The target is a PqqD family protein from Actinomycetes.

Target sequence: MSETKKPDTGTTRLQRYVSVSDVEDGMVLLDERKGRCFKLNSSGALILRALLDGLSAADVARTLVERYEVSQERAAADVAALTVELSGKGLVVV

Starting binder sequence: EEEEEEEAEVEAANENGIGKPIYLRLTRANTARIRSLIRAIKRNKSKLTIKELKKELSDFVSSIAQ

The predicted pose of the binder on its target:
Amino acid sequence: MSETKKPDTGTTRLQRYVSVSDVEDGMVLLDERKGRCFKLNSSGALILRALLDGLSAADVARTLVERYEVSQERAAADVAALTVELSGKGLVVV
Amino acid sequence: EEEEEEEAEVEAANENGIGKPIYLRLTRANTARIRSLIRAIKRNKSKLTIKELKKELSDFVSSIAQ
């Protein structure tokens, strides 16, 4: 038990076998184990980038509200949906 | 072992949805090309070269998606 205490926010991580790159119109994810590719559009890339940077889902939703002029409820739902989809396809760990 | 396109109906048809992913099954050659581009982007120190490589990656993925 030698680890220092960490913030509990933003625990989303890519699986080891997933490679990613930001591109101008989104993000490309490569599942190197299965040879499968996912492309996120700009809004999806913003969500995933923020989660990987350590922001909580709530913080990401607030950013979406300000940037895309959507309701808080819509933004929170979209963040959760993307997280569930990426986790379900084996691309991230939450 | 392959799950043949059984999930085409599961993807949301949300034309205005945030975070709509496009799923691509790759040949071995396409996988190697994408892997090489991502690695080159990560290893490169020049911002101009990185931008060019990212454009190449984006263009290549778009060409496969069509």
């Amino acid at each position: 038990m030698s680890e220092t205490k960490k913030p509990d926010t933003g625990t989303t991580r890519l699986q080891r076998y997933v490679s990613v790159s930001d591109v101008e119109d989104g993000m490309v994810l490569l599942d190197e184990r299965k040879g499968r590719c996912f492309k996120l559009n700009s809004s999806g890339a913003l969500i995933l980038r923020a989660l990987l940077d350590g922001l909580s889902a709530a913080d990401v939703a607030r950013t979406l509200v300000e940037r895309y002029e959507v309701s808080q409820e819509r933004a929170a739902a979209d963040v959760a949906a993307l997280t569930v989809e990426l986790s379900g396809k084996g691309l991230v760990v939450v | 072992e392959e799950e043949e396109e059984e999930e085409a109906e599961v993807e949301a048809a949300n034309e205005n949805g945030i975070g709509k992913p496009i799923y691509l099954r790759l040949t071995r050659a396409n996988t190697a090309r994408i892997r090489s581009l991502i690695r080159a982007i990560k290893r490169n120190k020049s911002k101009l070269t990185i931008k060019e490589l990212k454009k190449e990656l984006s263009d290549f993925v778009s060409s496969i998606a069509q």

All structures and binding outcomes described here are computed predictions, not laboratory measurements.

## Step 1: L24I

Binder L24, in the second strand, lies against target C37 and pairs with it through backbone hydrogen bonding. By prediction, L24I may render the binder more potent than the starting design, and this variant becomes the working design. I24 makes the same contacts, so they do not explain the gain. Isoleucine branches at its beta carbon, which favors extended conformations and may steady the strand.

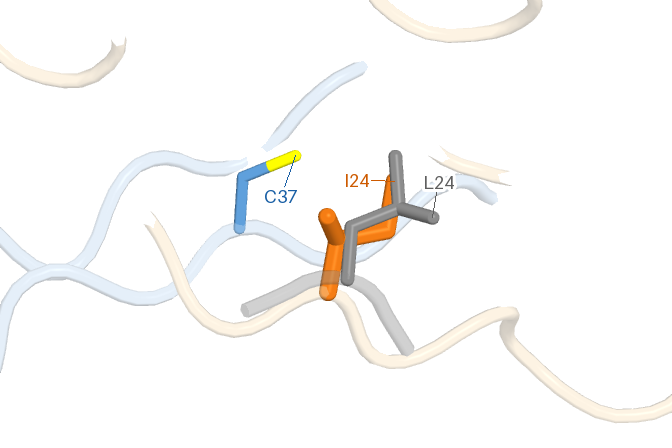
L24I beside target C37, with the old side chain in gray, the new one in orange and the target in blue. Throughout, dashed lines are the polar contacts of just the one model drawn; the description keeps to bonds found in a majority of the models.

## Step 2: G19V

Binder G19, early in the second strand, only grazes target N41. It would seem that G19V leaves predicted affinity higher, and the replacement is kept. V19 nestles against target S43, G44 and L82. Binder I18 gains a backbone hydrogen bond to target S43 and trades packing on target D78 for Y68, while binder P21 eases away from target E85. Valine probably fills space that glycine leaves empty and restrains a flexible backbone.

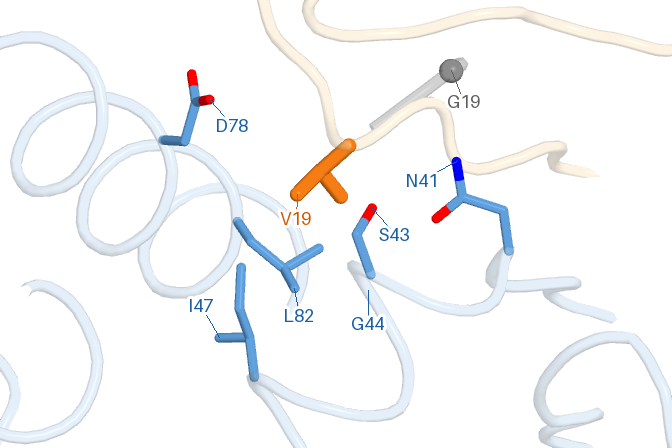
G19V among target N41, S43, G44 and L82, with the old binder laid onto the new pose.

## Step 3: G17K

Binder G17 sits in a loop at the edge of contact with target R74 and D78. Adding G17K should make modelled binding about the same, so the working design stands. K17 only brushes target D78, and binder I18 picks up contact with target V70. The lysine forms no salt bridge, which may be why its charge brings no benefit.

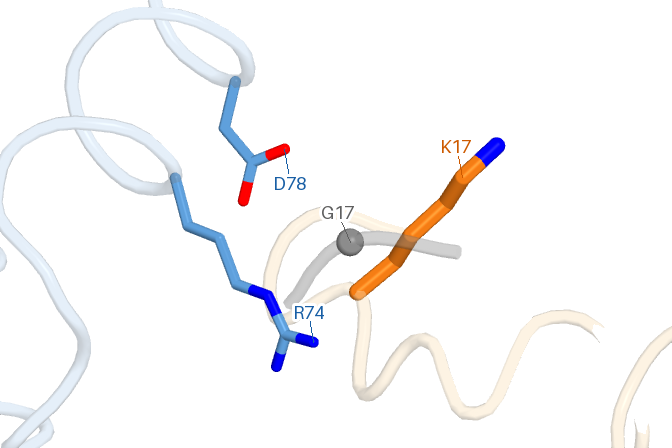
G17K near target R74 and D78.

## Step 4: N14M

Binder N14, in the first strand, has no lasting contact with the target. N14M is predicted to leave the binder about as potent as the working design and is set aside. Methionine finds no partner either, so its hydrophobic side chain apparently adds nothing to the interface.

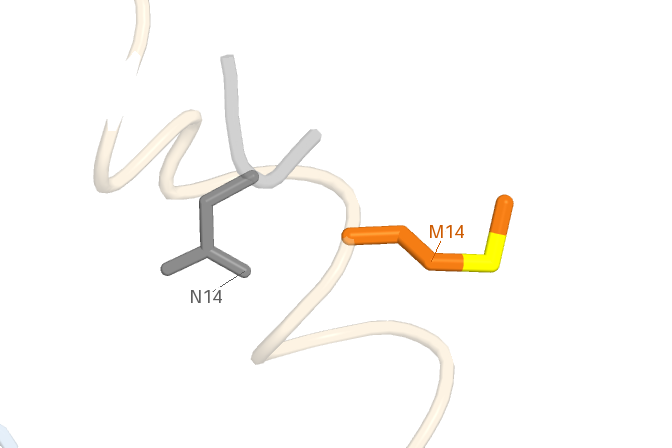
N14M, with the old binder laid onto the new pose and no target residue close enough to draw.

## Step 5: N16E+I18S+V61I

Binder N16, in the first strand, skims target R74. The binder's loop residue I18 rests on target S43 and Y68, and its backbone hydrogen bonds to target N41, S43 and D78. Binder V61, in the second helix, touches target V28 and C37. It would seem that N16E+I18S+V61I leaves computed affinity roughly where it was, and none is kept.

E16 has no steady partner, S18 retains only the bond to target N41, and I61 packs as valine does. Binder V19 gains target I47 and D78, and binder P21 gains target L82. The salt bridge from binder R39 to target E32 disappears, as does the hydrogen bond from binder S58 to target D25. Gains may offset losses, but the individual effects cannot be separated.

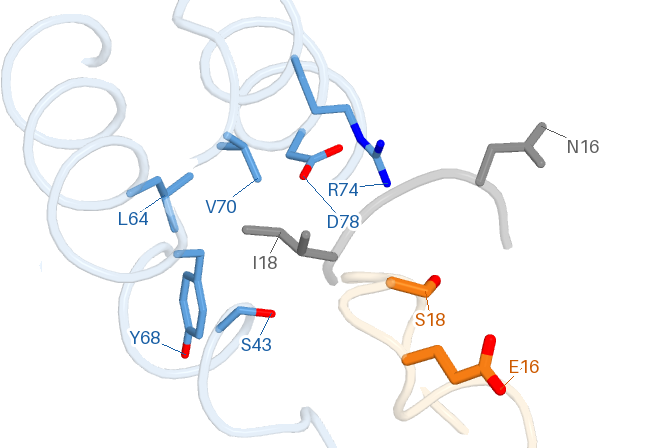
I18S and N16E with target S43, Y68, R74 and D78.

## Step 6: P21V

Binder P21, in the second strand, makes only glancing contact with target F38, K39, L40, L82 and E85. Adding P21V should make predicted binding tighter, and it joins the working design. V21 settles on target L40, while binder K20 now lies against target N41 and pairs with its backbone. Proline lacks an amide hydrogen and tends to distort strands, so valine probably permits a longer, more regular pairing.

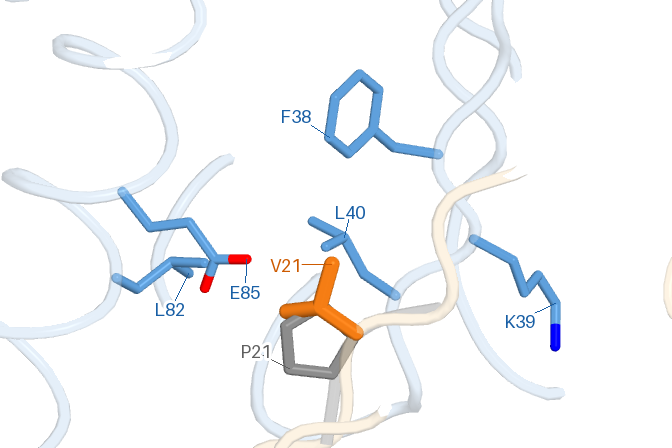
P21V with target F38, K39, L40, L82 and E85.

## Step 7: E1N+Y23V+T31L

Binder E1, at the terminus, has no steady target contact. Binder Y23, in the second strand, lies across target R36 and F38, and binder T31, in the first helix, scarcely reaches target L30 and G35. In the prediction, E1N+Y23V+T31L may render the binder more potent, and all three are carried forward.

N1 stays free, V23 keeps only target F38, and L31 makes firm contact with target L30. Better hydrophobic packing by leucine and the strand preference of valine are both plausible causes, but no single replacement can be credited.

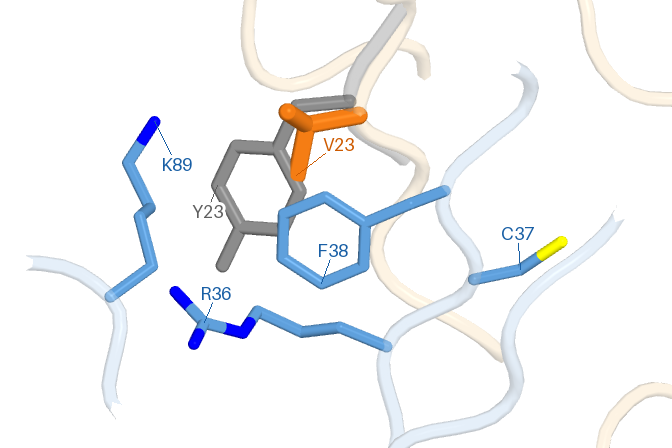
Y23V with target R36, C37, F38 and K89.

## Step 8: S63R

Binder S63, in the second helix, makes no persistent contact with the target. It would seem that S63R leaves expected affinity about unchanged, so serine stays. Arginine also finds no partner despite its length, suggesting that this position lies outside the interface.

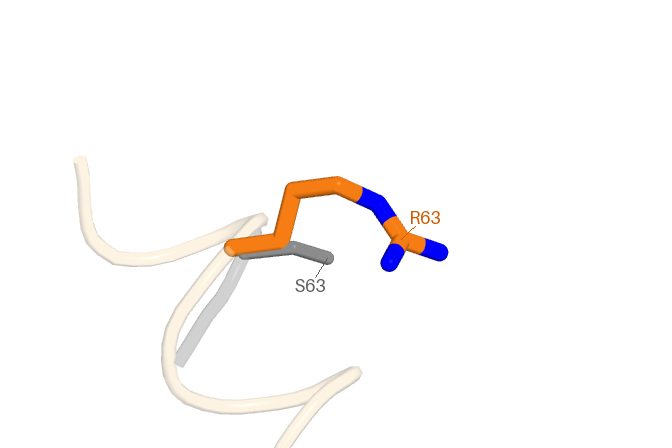
S63R, with no target residue close enough to draw.

## Step 9: K54Y

Binder K54, in the second helix, lies against target D22. Adding K54Y should make modelled binding weaker, and it is dropped. Y54 touches target D22 and V23, and binder I38 gains target S21, so added contact is not necessarily useful. Although no salt bridge is seen, the positive charge of lysine may suit this acidic stretch of the target better than an aromatic ring.

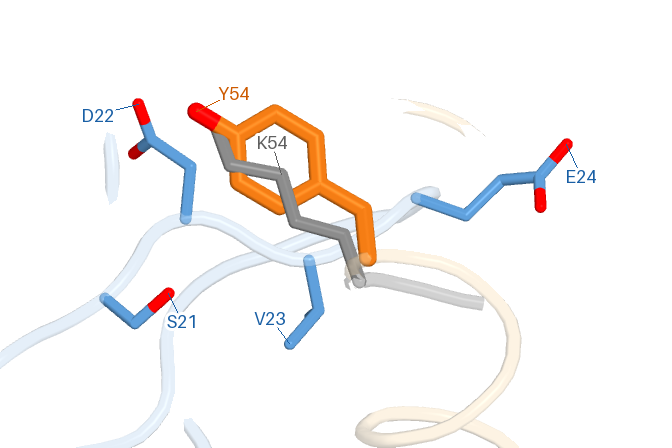
K54Y with target S21, D22, V23 and E24.

## Step 10: S62D

Binder S62, also in the second helix, has no regular partner on the target. S62D may render the binder about equally potent in the prediction, and it is not adopted. D62 forms a salt bridge with target K39, which binder V61 now touches too, but binder S58 loses its hydrogen bond to target D25. That loss, or the cost of stripping water from the charges, may cancel the benefit.

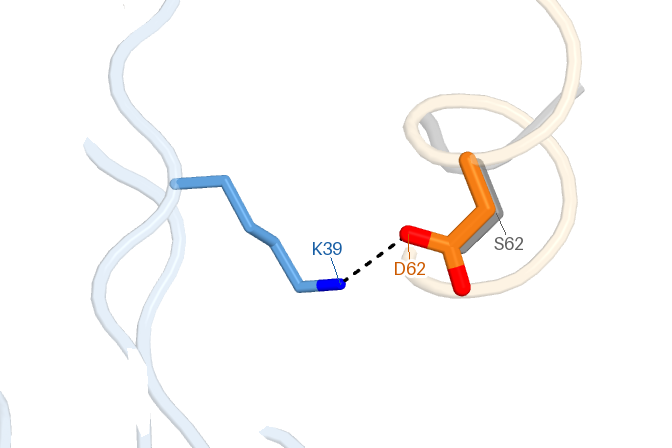
S62D beside target K39.

## Step 11: V23S

Binder V23, introduced in step 7, rests on target F38. It would seem that V23S leaves predicted affinity much where it was, so valine remains. S23 still touches target F38 and hydrogen bonds to target R36, but binder R25 now sits close to that same arginine. Repulsion may offset the new bond, or the position may simply tolerate either small side chain.

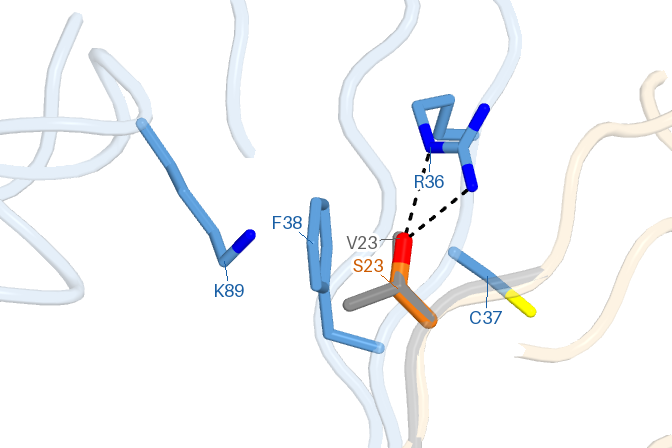
V23S with target R36, C37, F38 and K89.

## Step 12: K20V

Binder K20, in the second strand, lies against target N41 and hydrogen bonds to it through the backbone. Adding K20V should make computed binding essentially no different, and lysine is retained. V20 preserves these interactions, although the bond from binder S58 to target D25 is lost. This position seems to contribute mainly through its backbone.

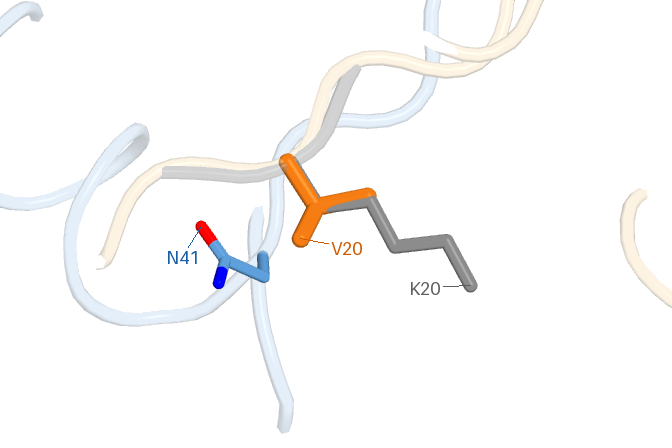
K20V beside target N41.

## Step 13: A13T

Binder A13, in the first strand, has no stable contact with the target. A13T is expected to leave the binder about equally potent and is not carried forward. T13 likewise stays clear of the target. Binder N14 gains contact with target E85 while binder S58 loses its bond to target D25, shifts that apparently have little net effect.

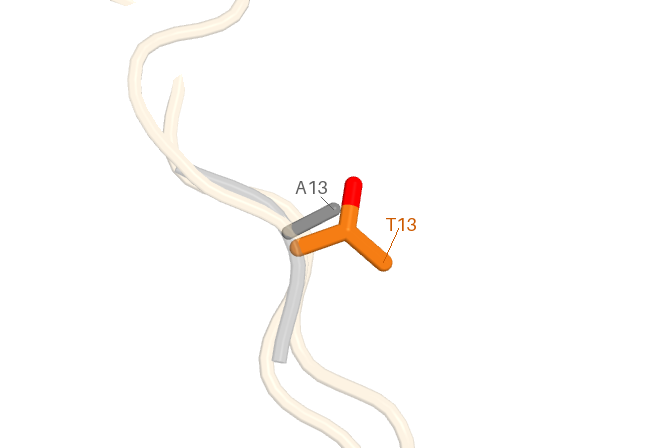
A13T, with no target residue close enough to draw.

## Step 14: I38L

Binder I38, in the first helix, sits against target S19 and L30. It would seem that I38L leaves modelled affinity at about the same level, so isoleucine stays. L38 keeps those contacts and adds target S21, while binder L57 loses target V23. The two similarly sized hydrophobic side chains appear to cover this patch comparably well.

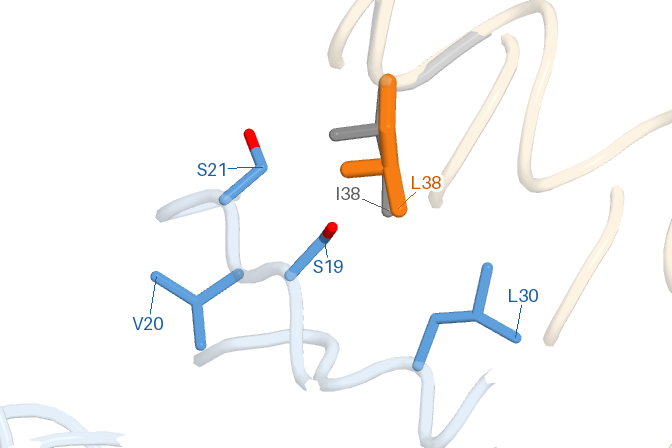
I38L with target S19, V20, S21 and L30.

## Step 15: L57W

Binder L57, in the second helix, fits against target V23 and V28. Adding L57W should make predicted binding far weaker, and leucine is kept. W57 leaves both valines, meeting target S21 and L30 instead and hydrogen bonding to the serine.

Packing is lost between binder L31 and target L30, binder I34 and target C37, and binder R35 and target E32. New contacts link binder V21 to target F38, binder L31 to target G35, and binder R35 to the backbone of target E32. The indole ring is probably too bulky for the site and displaces the first helix.

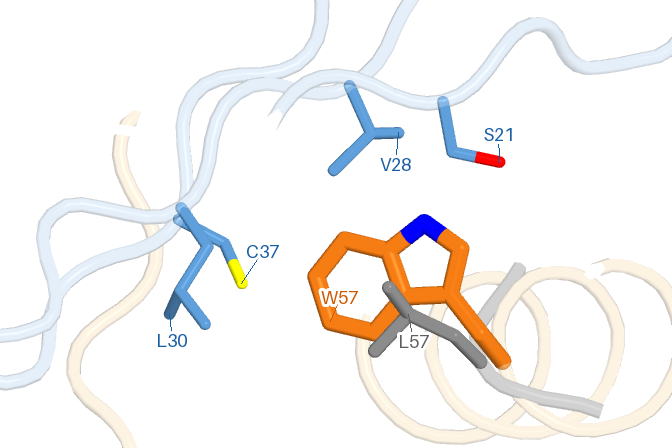
L57W with target S21, V28, L30 and C37, and the old binder laid onto the new pose.

## Step 16: L26H

Binder L26, in the loop after the second strand, covers target G35, R36 and C37 and pairs with the backbone of that glycine. By prediction, L26H may render the binder far less potent, and it is rejected. H26 merely grazes target C37, the backbone bond is gone, and binder L31 and I38 both lose target L30.

Elsewhere, binder N14 switches its hydrogen bond from target E85 to D78, binder N16 bonds to target R74, and binder I24 gains packing on target C37. The more polar histidine likely cannot occupy the seat of leucine, loosening the neighboring helix as well.

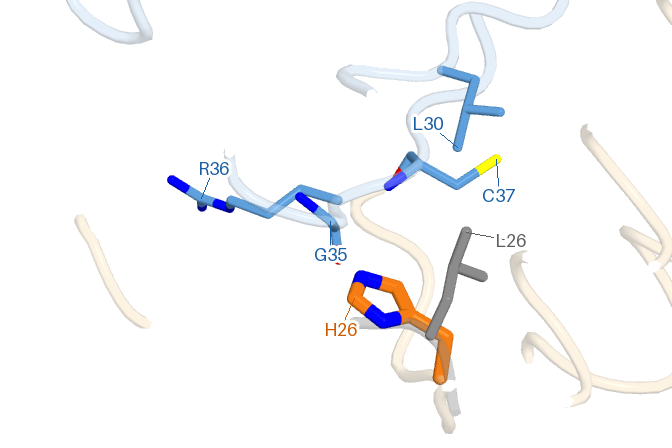
L26H with target L30, G35, R36 and C37.

## Step 17: I41H

Binder I41, in the first helix, makes only faint contact with target S21. It would seem that I41H leaves predicted affinity far lower, and the working design is unchanged. H41 touches target S21 just as lightly, while binder L31 gains target G35 and binder S58 loses its bond to target D25. These small shifts do not explain so large a loss. Isoleucine may instead be needed for the binder's own hydrophobic core.

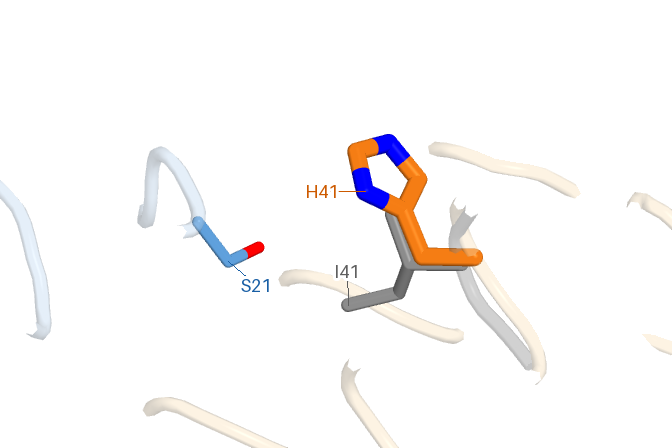
I41H beside target S21.

## What the target wants from a binder

The best design carries E1N+G19V+P21V+Y23V+L24I+T31L. It is predicted to bind far better than the starting design, and its interface is modelled with confidence.

Final binder sequence: NEEEEEEAEVEAANENGIVKVIVIRLTRANLARIRSLIRAIKRNKSKLTIKELKKELSDFVSSIAQ

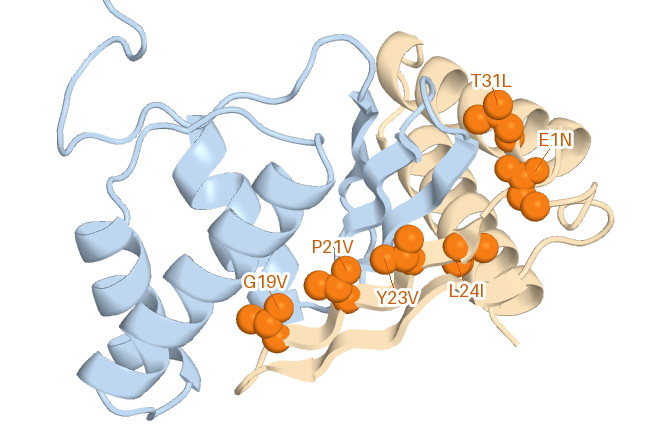
The whole final complex, with the target in pale blue, the binder in pale orange and side chains that differ from the start as orange spheres.

The predictions favor a regular binder strand whose backbone at positions 20, 22 and 24 pairs with target N41, K39 and C37. Beta-branched side chains suit it: valine at 19 against target S43, G44 and L82, valine at 21 against target L40, and isoleucine at 24. Binder position 20 accepts lysine or valine, and 23 accepts valine or serine.

They also favor aliphatic side chains over target V23, V28, L30 and C37. Binder L26 and L57 appear central, accompanied by L31, I34, V61 and either isoleucine or leucine at 38. Lysine is preferred to tyrosine at binder position 54, beside target D22, and binder I41 is worth preserving despite its slight contact.

The predictions disfavor glycine at binder position 19, proline at 21, histidine at 26 or 41, and tryptophan at 57. Added charges at peripheral positions 17, 62 and 63 bring no expected gain, even where a salt bridge forms.